Client: My target is the EKC/KEOPS complex subunit TPRKB-like from Ditrysia, possibly a single domain of it: MVSTTQPKYQIIELDPDTNTKLKLYLFKNVQNVEMIRDNIIHGVWKCTGIKPGLIIDPFQVAVAANKAVLDEKRDAMVTRSVYTEILYNLSATKNISQSLLKFGIHKDMHILFCFLVTEDQDTSSEIIPKIEGEMCSMKDLSKFTSFEETKHVYKLNHLKGNERLLDLIVSKMATKAFVTH

The starting design is an antibody Fv: VH: QVQLQESGPGLVKPSETLSLTCTVSGGSMSDYRLSWIRQPPGKGLEWIGYILLLEIPYYNPSLKSRVTISVDTAKNQFSLNLNSVTAADTAVYYCARIPDLLLLSRDDPDNMTVWGQGTPVTVSS VL: DIVMTQSPLSLPVTPGEPASMSCRSSQSLVRSDGKTMLDWYLQKPGQSPQLLIYLASNRASGVSDRFSGSGSGTNFTLKISRVEAEDVGVYYCMQSGGPTITFGPGTKVDIK

How does it sit?

Consultant: Nothing here has been made or assayed, so all structures and binding effects are predictions. Numbering runs sequentially along each chain. Heavy-chain CDR-H2 lies against the target helix bearing R37, D38 and H42, and reaches target S97 and L101. CDR-H3 follows a target loop, where heavy-chain R106 and D110 form salt bridges with D75 and R80, respectively. Light-chain S32 hydrogen-bonds to the backbone of target G43.

Client: What does the first step, heavy-chain Y50→F, do?

Consultant: Computed binding goes down sharply. In CDR-H2, Y50 hydrogen-bonds to target H42, whereas the variant cannot be placed reliably on the target. Phenylalanine lacks only the hydroxyl, which suggests that this polar group helps seat the starting design.

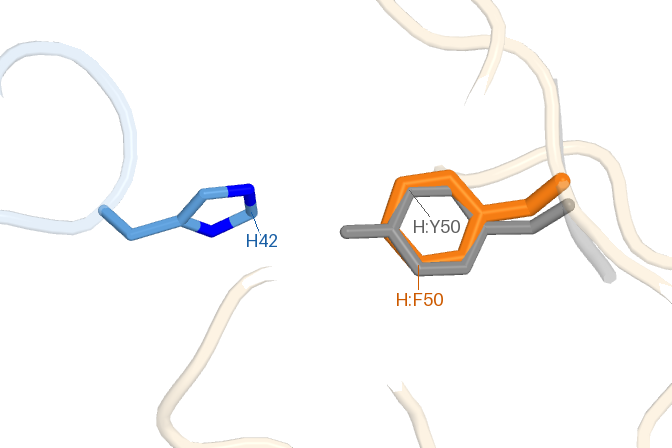
Heavy-chain Y50→F beside target H42, with the old side chain gray, the new one orange and target residues blue. Only one of the repeated predictions is pictured each time, with dashes for its possible hydrogen bonds; some don't hold up in repeat predictions, and the text doesn't count them.

Client: And heavy-chain Y58→K, in the same loop?

Consultant: The calculation strongly disfavors it. Y58 hydrogen-bonds to target D38 and rests against both D38 and H42; with lysine, no dependable binding geometry emerges. A positive charge might seem to suit D38, but a flexible chain probably cannot replace the ring's broad surface.

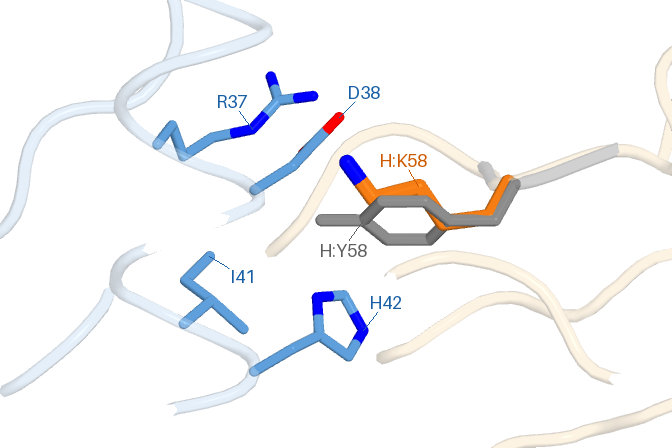
Heavy-chain Y58→K, laid onto the earlier design's pose, with target R37, D38, I41 and H42.

Client: What about heavy-chain I56→P?

Consultant: It is expected to reduce affinity greatly. I56 nestles against target R37 and H106, and the proline variant's placement is uncertain. Proline may sacrifice that packing or distort the CDR-H2 backbone.

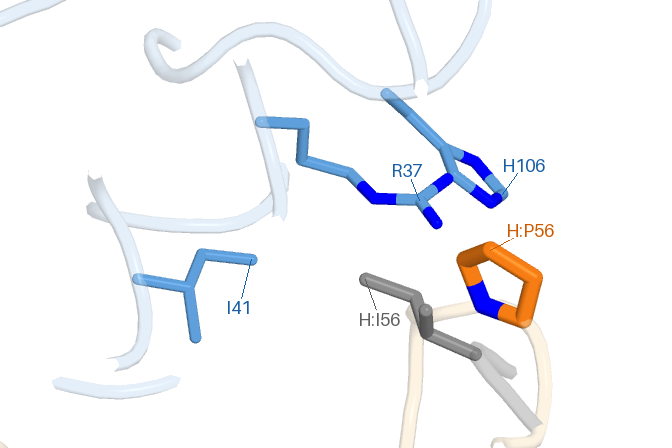
Heavy-chain I56→P, laid onto the earlier design's pose, with target R37, I41 and H106.

Client: How does light-chain K35→Y in CDR-L1 fare?

Consultant: Computed binding goes up, and this becomes the parent sequence, the design that further mutations build on. The lysine has no stable target contact, while tyrosine just grazes target R80. Heavy-chain L102 also trades target H42 for the hydrophobic I41 and L100. That repacking may help, as may removing a positive charge near R80.

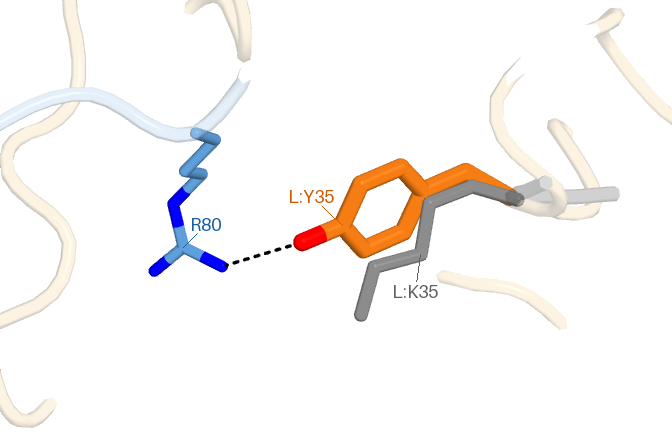
Light-chain K35→Y with target R80.

Client: Suppose heavy-chain D100→Q and light-chain R31→N come together?

Consultant: The pair is favored by the calculation, and both join the parent sequence. In CDR-H3, D100 has no lasting contact, but glutamine donates a hydrogen bond to the backbone of target I41, which a charged aspartate cannot do. Light-chain R31 skims target I41, H42 and G43; asparagine skims only the latter two. Light-chain S32 gains a backbone hydrogen bond with target K46 and light-chain D33 engages target S81, although heavy-chain L102 leaves target L100. This step alone cannot divide the credit.

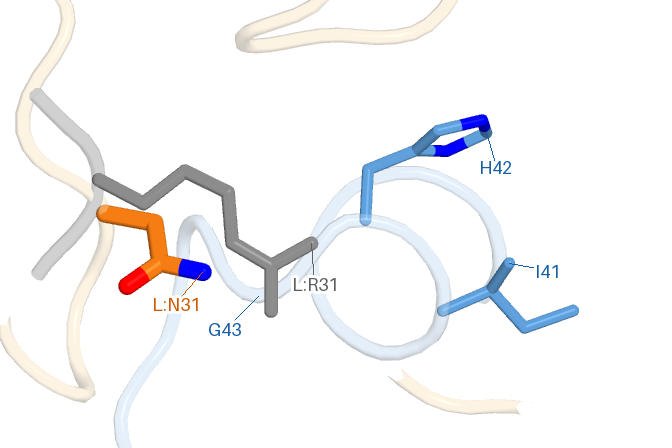
Light-chain R31→N with target I41, H42 and G43.

Client: And heavy-chain R33→L with light-chain S32→P?

Consultant: Together they are expected to reduce affinity, so neither is kept. Heavy-chain R33 brushes target H42, while leucine has no steady partner. Light-chain P32 lies against target G43, V44 and K46 and keeps the K46 bond, but loses serine's hydrogen bonds to G43, having neither a backbone NH nor a hydroxyl. Heavy-chain Q100 also releases target I41, and light-chain D33 releases target S81. The lost bonds are a plausible cause, though either mutation could be responsible.

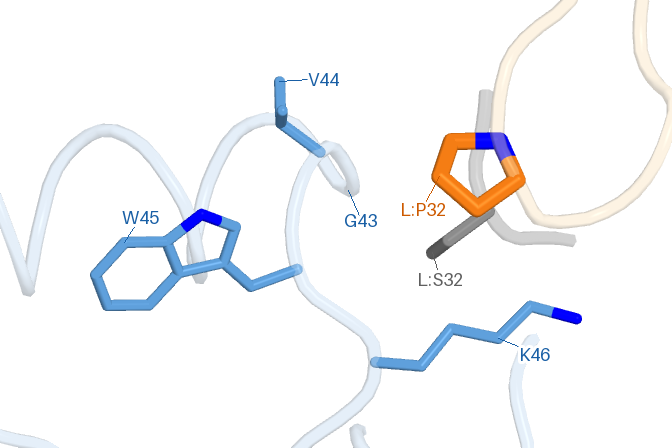
Light-chain S32→P with target G43, V44, W45 and K46.

Client: What happens with heavy-chain P109→S?

Consultant: Computed binding is essentially unchanged, and the parent sequence stays. This CDR-H3 proline only grazes target R80, and serine makes no consistent contact, so there seems little to lose.

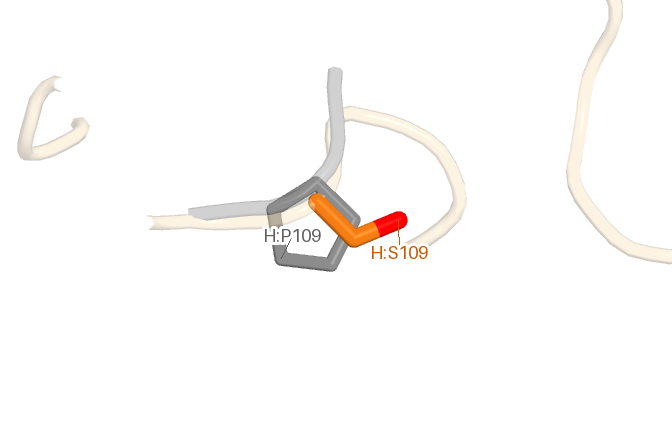
Heavy-chain P109→S, with no target residue close enough to be drawn.

Client: How about light-chain G97→F in CDR-L3?

Consultant: This is expected to enhance affinity, and it enters the parent sequence. Glycine has only a faint brush with target H42 and V44, whereas phenylalanine settles against V44. Covering that hydrophobic side chain with a ring is the likely benefit.

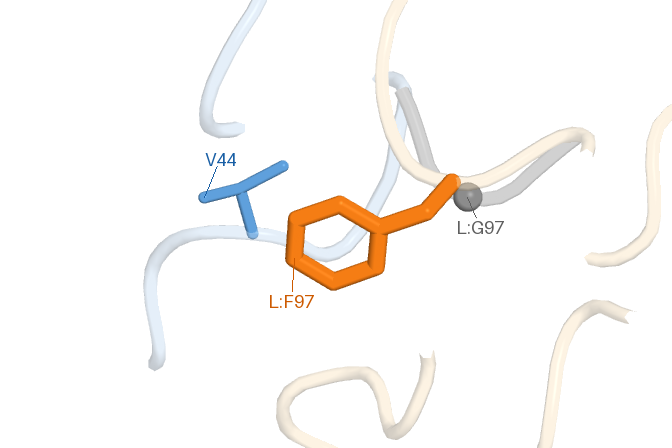
Light-chain G97→F with target V44.

Client: What if heavy-chain Q100→D restores the original residue?

Consultant: Computed binding goes down, so glutamine stays. By now Q100 hydrogen-bonds to target H42 as well as the I41 backbone, and aspartate holds neither. Heavy-chain L102 replaces L52 against target I41, and heavy-chain S105 slips off target V78. This isolates position 100, where the longer, neutral amide appears to matter. The contribution of light-chain N31 remains unknown.

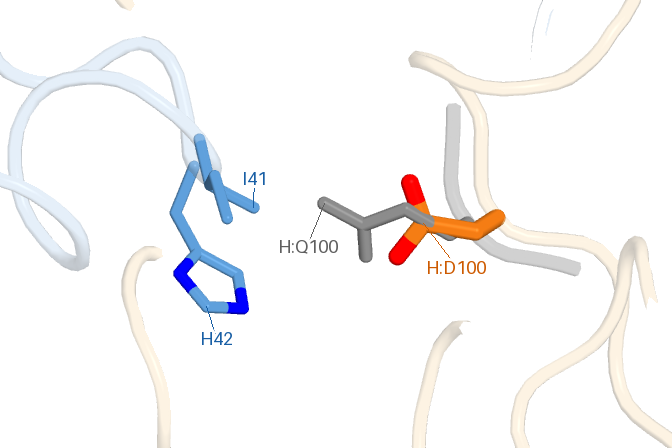
Heavy-chain Q100→D with target I41 and H42.

Client: Back in CDR-H2, what about heavy-chain L53→N?

Consultant: The calculation is indifferent, and leucine is retained. L53 rests on target S97 and L101, while asparagine scarcely reaches S97. Heavy-chain L102 again replaces L52 at target I41, and heavy-chain E55 and S105 lose their packing against target H106 and V78. These contacts seem dispensable or compensated.

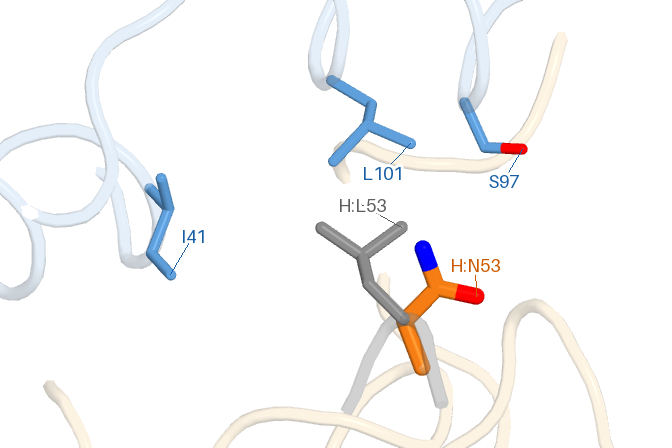
Heavy-chain L53→N with target I41, S97 and L101.

Client: And heavy-chain L53→F?

Consultant: Predicted affinity stays about level, leaving the parent sequence as it is. The ring keeps target L101 but not S97, with the same exchange of leucines at target I41. Since both a small polar residue and an aromatic are tolerated, this position looks permissive.

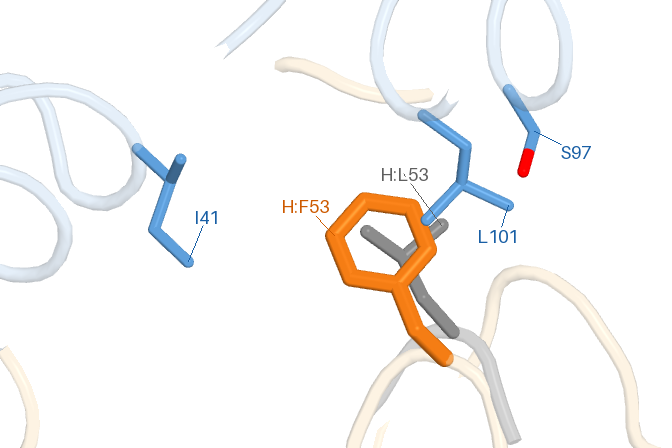
Heavy-chain L53→F with target I41, S97 and L101.

Client: What does light-chain P99→T do?

Consultant: It is neutral in the calculation and is not adopted. The CDR-L3 proline leans on target H42; threonine touches both H42 and D38, while heavy-chain S105 loses target V78. Either compact side chain appears to fit.

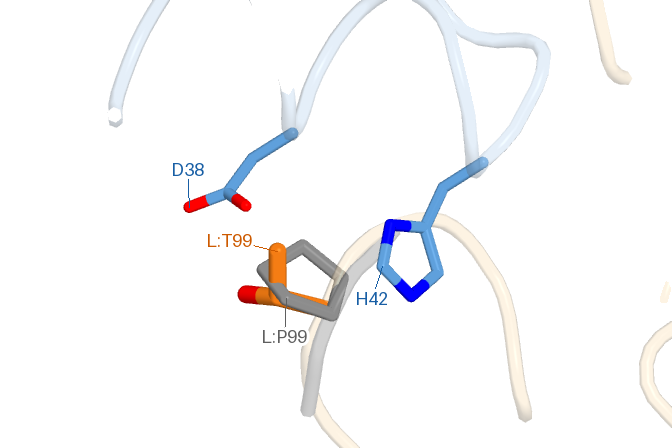
Light-chain P99→T with target D38 and H42.

Client: And light-chain F97→Y?

Consultant: Computed binding holds steady, so phenylalanine remains. Both rings cover target V44, and the hydroxyl finds no target partner. The ring is probably what counts.

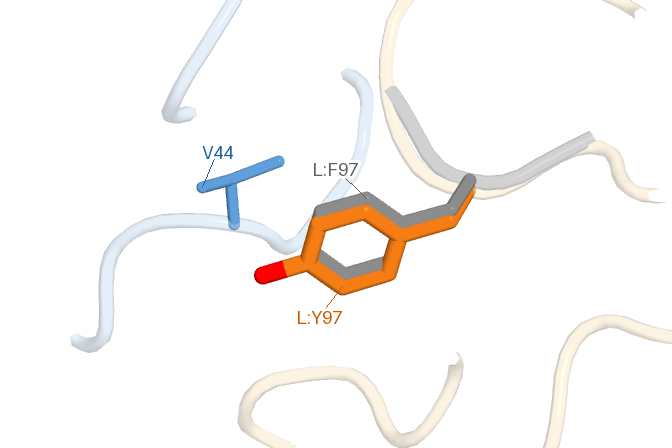
Light-chain F97→Y with target V44.

Client: How does heavy-chain L103→Y in CDR-H3 fare?

Consultant: It is disfavored by the calculation and dropped. Leucine lightly touches target I96, S97 and L100. Tyrosine presses more firmly on L100, but heavy-chain L52 loses target I41 and heavy-chain S105 loses target V78. Those losses also occur in neutral steps, so the contacts do not fully explain the result.

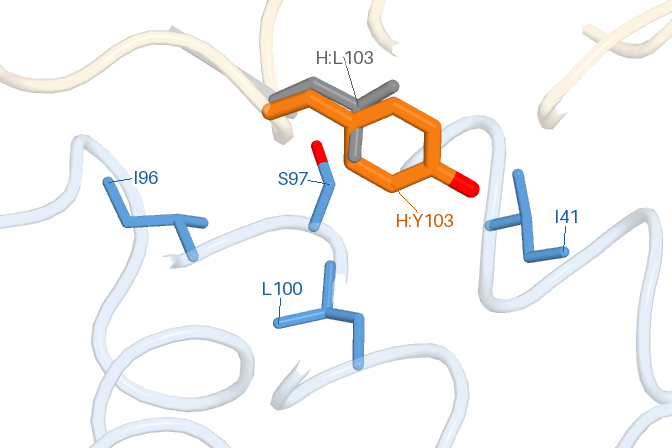
Heavy-chain L103→Y with target I41, I96, S97 and L100.

Client: What about heavy-chain I56→F with light-chain G98→N?

Consultant: Computed binding goes down steeply, and neither is carried forward. Heavy-chain F56 adds target I41 and L101 to isoleucine's contacts with R37 and H106. However, light-chain G98 bonds through its backbone to target H42, which asparagine only brushes. Heavy-chain L102 gains target H42, while heavy-chain L101 and S105 lose target R80 and V78, and light-chain D33 loses its bond to target S81. The ring may crowd the interface, or the loop may need glycine's flexibility; the pair cannot tell us which.

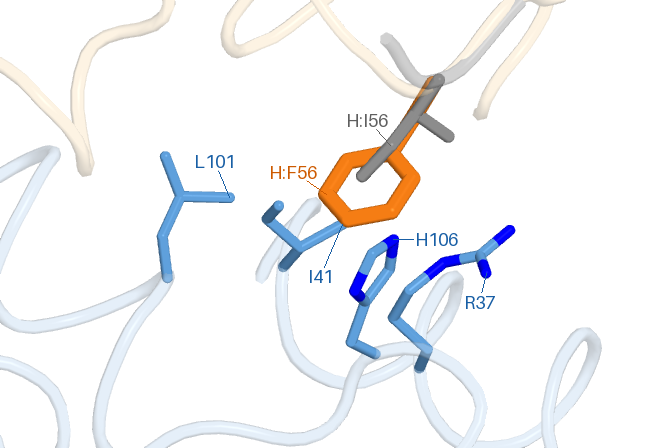
Heavy-chain I56→F with target R37, I41, L101 and H106.

Client: Which design is best overall?

Consultant: The one carrying heavy-chain D100→Q and light-chain R31→N, K35→Y and G97→F. It is predicted to bind far better than the start, with a confidently modelled interface.

Its sequence is: VH: QVQLQESGPGLVKPSETLSLTCTVSGGSMSDYRLSWIRQPPGKGLEWIGYILLLEIPYYNPSLKSRVTISVDTAKNQFSLNLNSVTAADTAVYYCARIPQLLLLSRDDPDNMTVWGQGTPVTVSS VL: DIVMTQSPLSLPVTPGEPASMSCRSSQSLVNSDGYTMLDWYLQKPGQSPQLLIYLASNRASGVSDRFSGSGSGTNFTLKISRVEAEDVGVYYCMQSFGPTITFGPGTKVDIK

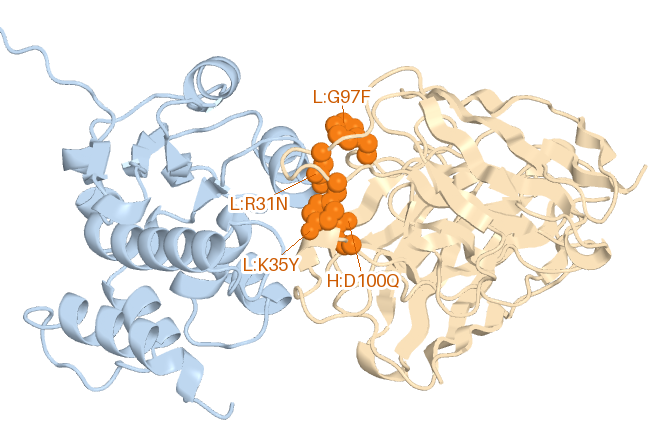
The final complex, with the target pale blue, the binder pale orange and side chains that differ from the start as orange spheres.

Client: So what does this target want from a binder?

Consultant: The predictions favor surrounding target D38, I41 and H42 with rings and neutral hydrogen-bonding groups: tyrosines at heavy-chain 50 and 58, and glutamine at heavy-chain 100. Y50 ends up resting against H42 without its initial hydrogen bond. They also favor an aromatic at light-chain 97 over target V44, tyrosine over lysine at light-chain 35, and isoleucine at heavy-chain 56 against target R37 and H106.

Light-chain S32 and G98 look worth keeping for their hydrogen bonds, though each is changed only alongside another mutation. The salt bridges from heavy-chain R106 and D110 to target D75 and R80 are present at both start and finish, but no step probes them. Heavy-chain 53 and 109 and light-chain 99 tolerate the replacements tried.

On the heavy chain, the predictions argue against phenylalanine at 50, proline at 56, lysine at 58, aspartate at 100 and tyrosine at 103. Extra bulk does not reliably improve computed binding, especially where existing hydrogen bonds are lost along the way.